The target is a transferase from Bacteroidota. Its site is a set of short strands and connecting loops, carrying aromatic and small aliphatic side chains among glycines and polar residues.

Target sequence: MKSYKSIGTGIFVHSKVKIGKNVTIGQGSCIGFGDPNDGDLIIEDNVQIGAFCVIHFGAVIRDSAYIDHRCVIGFETEIGCNTQILSGKEVARKSKIGKNCIICGNVADRTIIEDDVTYHGEIAHSHRDANRNWDETEEPSPIIYRGSVVGVNAIIIGPRRIGPCAYIGAGEIVKTDIGEGIALIMGKQQTVKSLRGFIKPRCK

The starting design is an 84-residue minibinder: SLLESFKALQYLASRGKPQEVYKRILEYAASGDVEKELAVVNAYAYLKYVGEFSKLSEEQQKRIREIAQQIKEKYADKYIIIID

The two are predicted to dock like this:
Amino acid sequence: MKSYKSIGTGIFVHSKVKIGKNVTIGQGSCIGFGDPNDGDLIIEDNVQIGAFCVIHFGAVIRDSAYIDHRCVIGFETEIGCNTQILSGKEVARKSKIGKNCIICGNVADRTIIEDDVTYHGEIAHSHRDANRNWDETEEPSPIIYRGSVVGVNAIIIGPRRIGPCAYIGAGEIVKTDIGEGIALIMGKQQTVKSLRGFIKPRCK
Amino acid sequence: SLLESFKALQYLASRGKPQEVYKRILEYAASGDVEKELAVVNAYAYLKYVGEFSKLSEEQQKRIREIAQQIKEKYADKYIIIID
Repeated sequence: MKSYKSIGTGIFVHSKVKIGKNVTIGQGSCIGFGDPNDGDLIIEDNVQIGAFCVIHFGAVIRDSAYIDHRCVIGFETEIGCNTQILSGKEVARKSKIGKNCIICGNVADRTIIEDDVTYHGEIAHSHRDANRNWDETEEPSPIIYRGSVVGVNAIIIGPRRIGPCAYIGAGEIVKTDIGEGIALIMGKQQTVKSLRGFIKPRCK
Repeated sequence: SLLESFKALQYLASRGKPQEVYKRILEYAASGDVEKELAVVNAYAYLKYVGEFSKLSEEQQKRIREIAQQIKEKYADKYIIIID
């Protein structure tokens, strides 16, 4: 008897996927895409996977994570406990996302998102070095530190560090590191404590 | 790729073209390409999801169900495939 509940049809579960208890998988989802020899796919207890998702081998989806409809979870990713990946989003290969995050934006490869982050943005690699051998090396990706908020349609360009408890306003273009407790709003930096905003960093 | 095969049929279904999806299901099922064969099962689920499956004739519906069952059996050693 399988350890998971399937909702609807068109579901593919590769025989080598490791699935915990109380897992749900929505219709049309492919669980175990790619080569199982490239790494295990581990789905821990209480994970909910929506409809028409693709989850690659090598991923680890931790306890109580929620993967909404039409998501793609890439090779060798980690999705932390209680983190939500909202509808239609891709977490690209080798990215690590911590606990209790809300991810409503695509996550470029090798990105690190720490615990308690609210992310509605986008990441673009800068590709500034035209002489770099892109076949053999990859541009470093950003780190978004704990508790930060990245607003709707904010774009992080290149390997920026978004410090703990930072607030990136909607539509901002982030071309520099942002310090701890700093808000970037309309191109200006100010302390987060001065904000009366809708969403606040989940820090003290 | 598998994702491209899924999306191609999903696109046609979303545009209300179930007869074209049916034609492509027959082509994909006969292709010998594992990715296209698995895309047939995905397309079957997607047609039901968007409410277009019931617009096919009863004979077409039966044929799709038979094809999906055959694919499930063909790949049973690699996949647990849930078709109904």

Every structure here is predicted, and every outcome is computed from the modelled interface rather than measured. Each mutant is built on, and compared with, the best design so far, the incumbent.

## K78Q and I80N

Binder K78 sits in helix 4 and I80 in the binder's strand. The starting design cannot be placed reliably on the target, so neither has contacts to describe. The predicted effect of the pair is favorable, and it becomes the incumbent.

Q78 and N80 make main-chain hydrogen bonds with target S15 and V13 respectively, and N80 also bonds to target Y4. This looks like strand pairing, though neither swap can be credited separately.

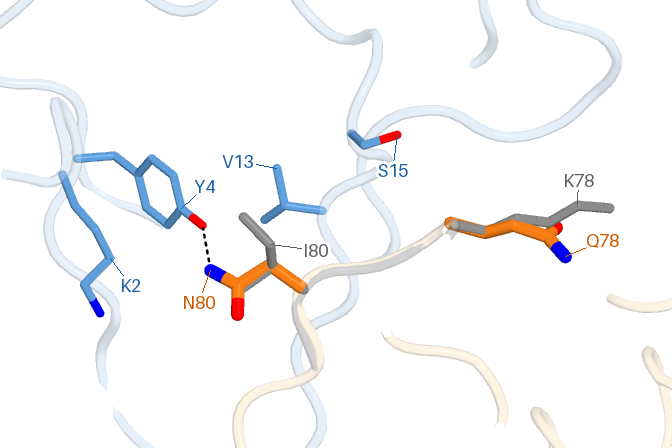
K78Q and I80N, with old side chains in gray, new ones in orange, and target K2, Y4, V13 and S15 in blue. In every panel, a dashed line is a polar contact in that particular model; the description keeps to bonds found in a majority of the models.

## L3Q and N80V

L3, in the binder's N-terminal loop, rests against target F33, while N80 bonds to target Y4 and V13. For this mutant, predicted affinity declines, and the incumbent stays.

Q3 shifts to target V72. V80 keeps the main-chain bond but loses Y4, and contacts with target T9 and G10 drop away elsewhere. Either swap could be responsible.

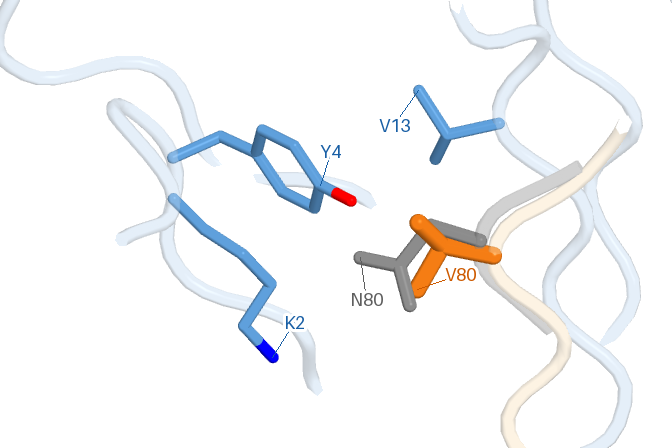
N80V beside target K2, Y4 and V13.

## E4A and Y49D

Binder E4, in helix 1, has no lasting contact with the target; Y49, in helix 3, leans on target F52. The mutant shows poorer predicted binding and is set aside.

A4 remains unengaged and D49 only grazes target Q27. Binder A45 trades its contact with F52 for a backbone hydrogen bond to Q27. Reduced cover over F52 may contribute, though neither swap is tested alone.

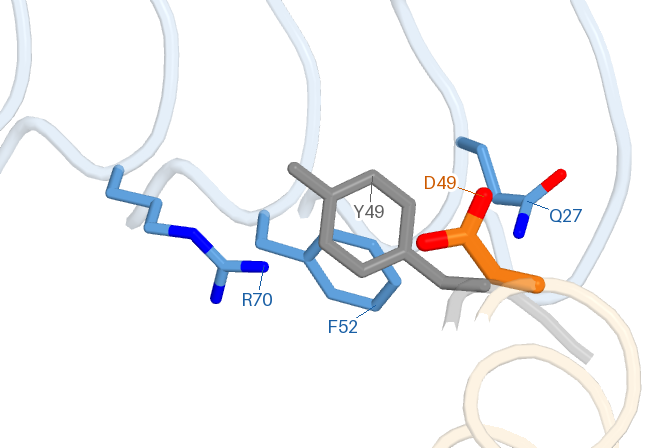
Y49D with target Q27, F52 and R70.

## L3A and I82T

Binder L3 touches target F33. In the strand, I82 lies against target S6 and I11 and makes backbone hydrogen bonds with T9, G10 and I11. The computed effect is unfavorable, so neither swap is kept.

A3 hardly reaches target V54. T82 still pairs with G10 and I11, but the packing and the T9 bond are gone. Both swaps remove nonpolar surface, a likely cost.

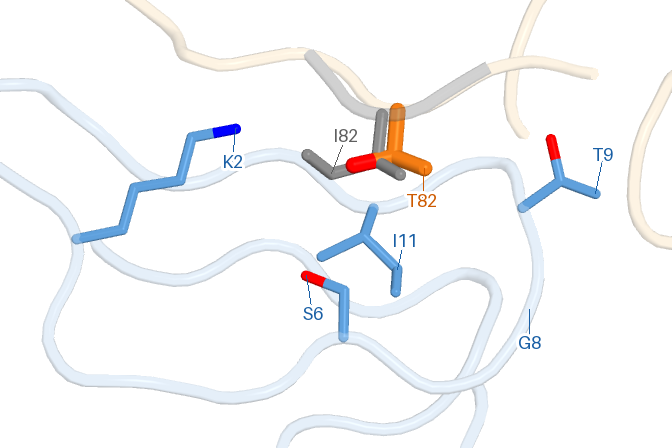
I82T among target S6, G8, T9 and I11.

## V41M and Y79Q

Binder V41, in helix 3, sits against target G10 and F12; Y79, in the strand, meets target F12 and H14. Predicted affinity falls steeply, and the incumbent stands.

The mutant has no dependable placement, so there are no new contacts to read. Methionine may crowd a close fit, or glutamine may fail to replace the aromatic ring.

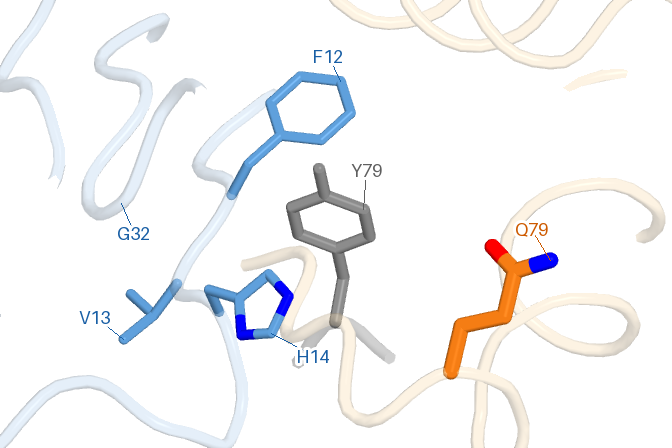
Y79Q, laid onto the earlier design's pose, with target F12, V13, H14 and G32.

## N42Q

Binder N42, in helix 3, hydrogen-bonds to the backbone of target G28. The N42Q mutant shows essentially unchanged predicted binding, and the incumbent keeps its asparagine.

Q42 lies against target F12, G28 and F52 without that bond. The extra methylene plausibly gains about as much in packing as is lost in hydrogen bonding.

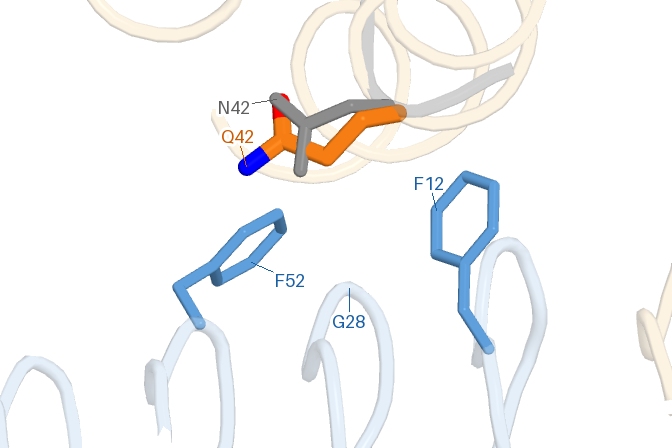
N42Q with target F12, G28 and F52.

## I81F and D84N

Binder I81, in the strand, contacts target F12, and the terminal D84 rests on target T9 and makes a backbone hydrogen bond to it. The pair is predicted to be unfavorable and is dropped.

The binding geometry becomes uncertain. A bulkier ring beside F12 or the lost charge could matter, but there are no contacts to decide between them.

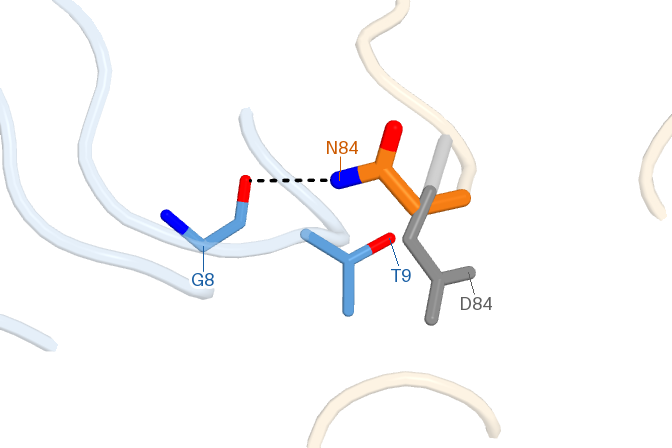
D84N near target G8 and T9.

## V41L and N80S

Binder V41 fits against target G10 and F12, and N80 bonds to target Y4 and V13. For this mutant, modelled affinity declines, leaving the incumbent in place.

Again the binder finds no convincing position. Larger residues at 41 and replacements for N80 have both fared poorly before, but always with another swap, so crowding and loss of the Y4 bond both remain possible causes.

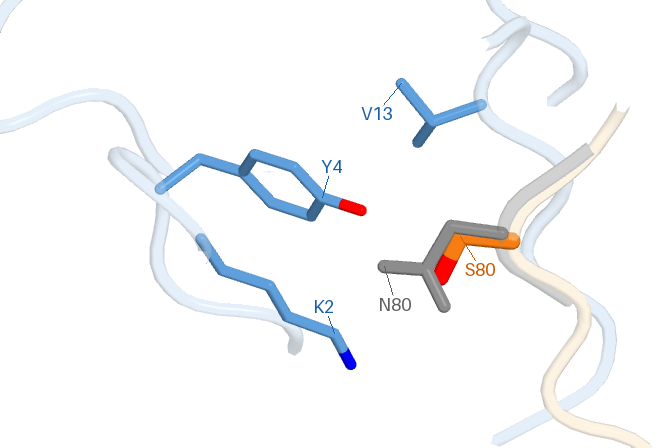
N80S with target K2, Y4 and V13.

## L38V and N42Q

Both swaps lie in binder helix 3, where L38 touches target F12 and N42 bonds to the backbone of target G28. The mutant shows better predicted binding and takes over as the incumbent.

V38 and Q42 preserve those contacts, while binder F6 gains target F52 and binder Y79 gains target V13. Since N42Q alone made little difference, the gain points to L38V, by itself or together with Q42. The shorter valine may let the binder settle closer.

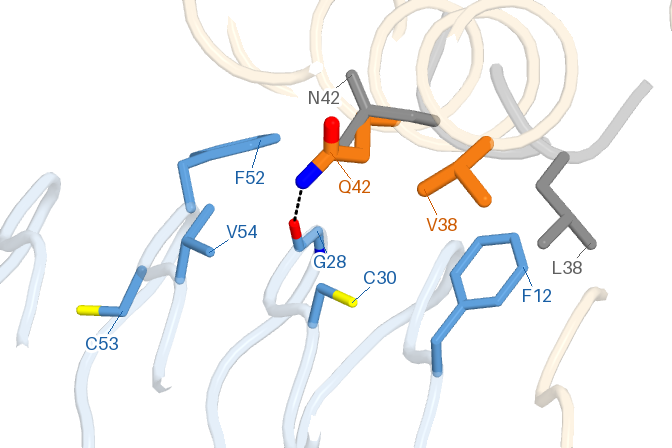
L38V and N42Q facing target F12, G28, C30 and F52.

## Y79E

Binder Y79 now spreads across target F12, V13 and H14 and hydrogen-bonds to the backbone of target G32. The predicted effect of Y79E is strongly unfavorable, and tyrosine stays.

No reliable complex emerges. This single swap shows that the position matters, probably because glutamate brings a charge to a largely nonpolar surface and replaces neither the ring nor its hydroxyl donor.

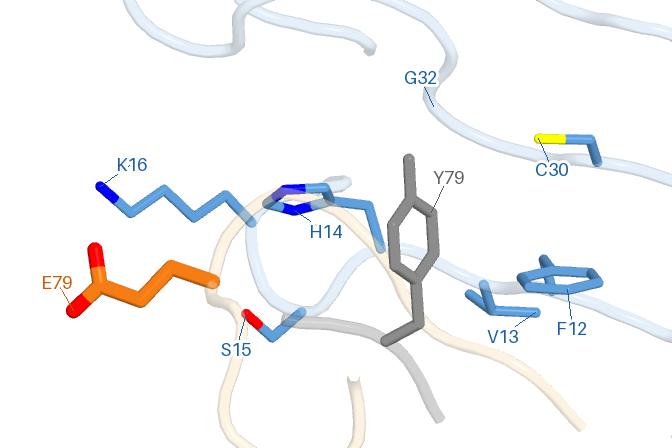
Y79E, laid onto the earlier design's pose, with target F12, V13, H14 and G32.

## V34L

Binder V34, in helix 3, makes no consistent contact with the target. For the V34L mutant, predicted affinity improves greatly, and this is the new incumbent.

L34 reaches target F33. The binder's N-terminus also engages further, with S1 bonding to target E90 and L2 meeting target V54 and V72, although binder Y49 leaves target F52. The longer side chain seems to close a hydrophobic gap and help seat that loop.

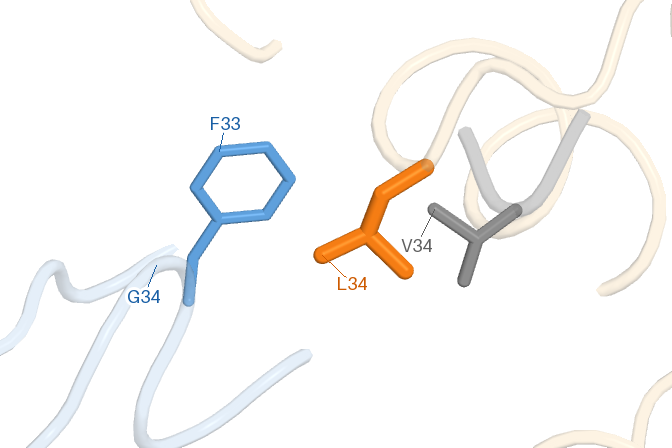
V34L beside target F33 and G34.

## Y46E

Binder Y46, in helix 3, lies against target F52. The Y46E mutant shows much poorer predicted binding and is discarded.

E46 still touches F52 and adds a salt bridge with target R70. However, binder L3 loses R70, and binder S1 and L2 lose target E90 and V72. The ion pair apparently cannot make up for the missing ring and the loosened N-terminus.

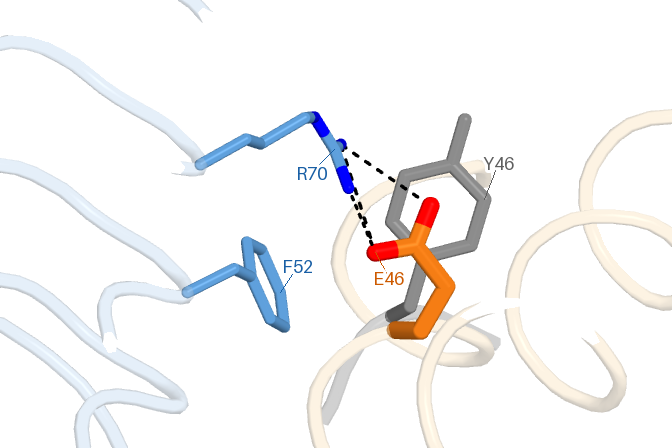
Y46E with target F52 and R70.

## Q10E and Q42Y

Binder Q10, in helix 1, only brushes target R70. Q42 bonds to the backbone of target G28 and nestles against G28 and F52. The computed effect is sharply unfavorable, and the incumbent is retained.

E10 forms a salt bridge with R70, while Y42 keeps only F52. The binder's N-terminus loses contacts with target H56, V72 and E90. Tyrosine may be too bulky here, or engaging R70 may disturb the loop.

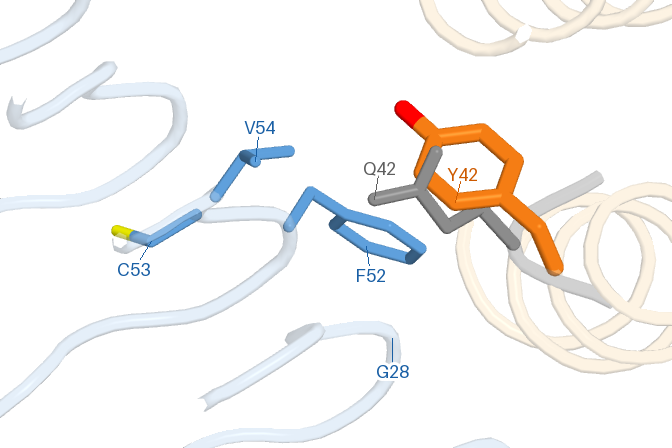
Q42Y with target G28, F52, C53 and V54.

## L2F and L3H

In the binder's N-terminal loop, L2 covers target F33, V54, H56 and V72, and L3 touches target V54, R70 and V72. Predicted affinity holds roughly steady, so the leucines stay.

F2 lies against target V72 and E90, while H3 covers F33, V54 and V72 and hydrogen-bonds to H56. The new pair occupies much the same patch, which may explain the even result.

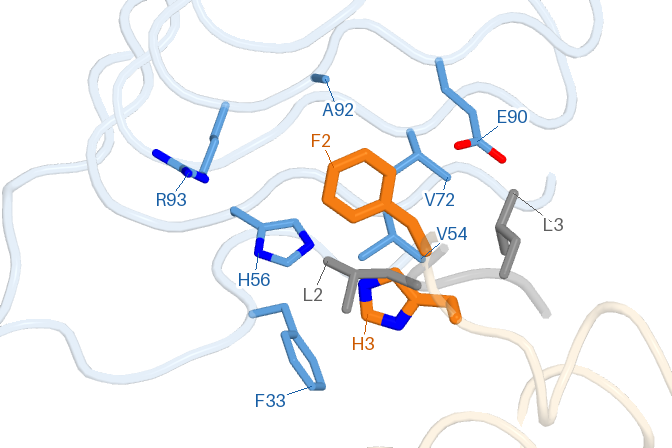
L2F and L3H over target F33, V54, H56, V72 and E90.

## Q42R and Y79L

Binder Q42 engages target G28 and F52, and Y79 spans target F12, V13, H14 and G32. The mutant shows far poorer predicted binding and is not carried forward.

R42 bonds to the backbones of G28 and F52 and touches target F12 and C30, but L79 retains only H14, and the binder's N-terminus loosens again. Losing the tyrosine is a plausible cause, given Y79E, though arginine may contribute.

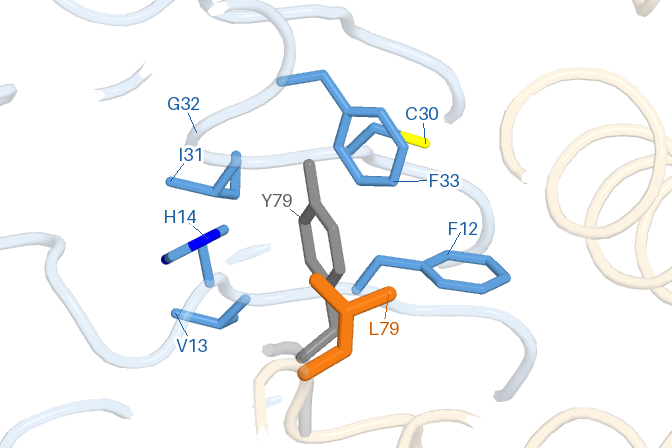
Y79L with target F12, V13, H14 and G32.

## The resulting design

The best design overall is the V34L mutant, which also carries L38V, N42Q, K78Q and I80N. It is predicted to bind far better than the start, with a confidently modelled interface.

Final sequence: SLLESFKALQYLASRGKPQEVYKRILEYAASGDLEKEVAVVQAYAYLKYVGEFSKLSEEQQKRIREIAQQIKEKYADQYNIIID

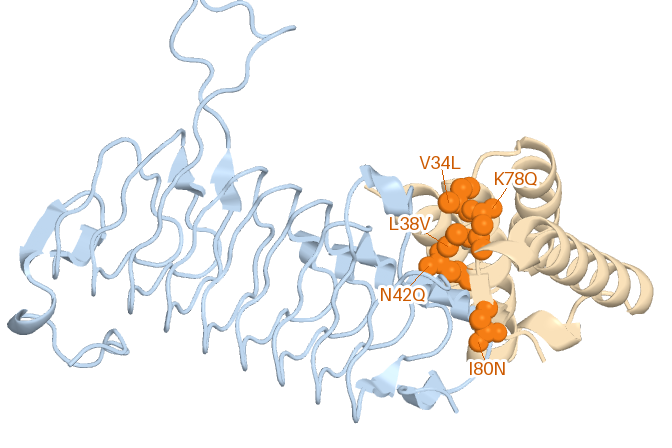
The whole final complex, with the target pale blue, the binder pale orange, and side chains that differ from the start as orange spheres.

## What this target wants

The predictions favor a binder whose residues 78 to 82 pair, backbone to backbone, with the target between G10 and S15. The preferred side chains there are glutamine at 78, tyrosine at 79 to cover target F12 and H14 and bond to G32, asparagine at 80 for target Y4, and isoleucines at 81 and 82. Of these, only position 79 is tested alone.

In binder helix 3, they favor a leucine at 34 long enough to reach target F33, compact valines at 38 and 41 against target F12, an amide at 42 for the backbone of target G28, and tyrosine at 46 against target F52. Binder positions 2 and 3 do best with enough bulk to cover target V54 and V72, though the pair tolerates some variety.

The clearest thing to avoid is glutamate in place of binder Y46 or Y79. Paired swaps also argue, less firmly, against enlarging 41, placing tyrosine or arginine at 42, and trimming 3 or 82. Both mutants that add a salt bridge to target R70 are predicted to bind far worse, so well-fitted nonpolar packing and backbone hydrogen bonds appear the better route.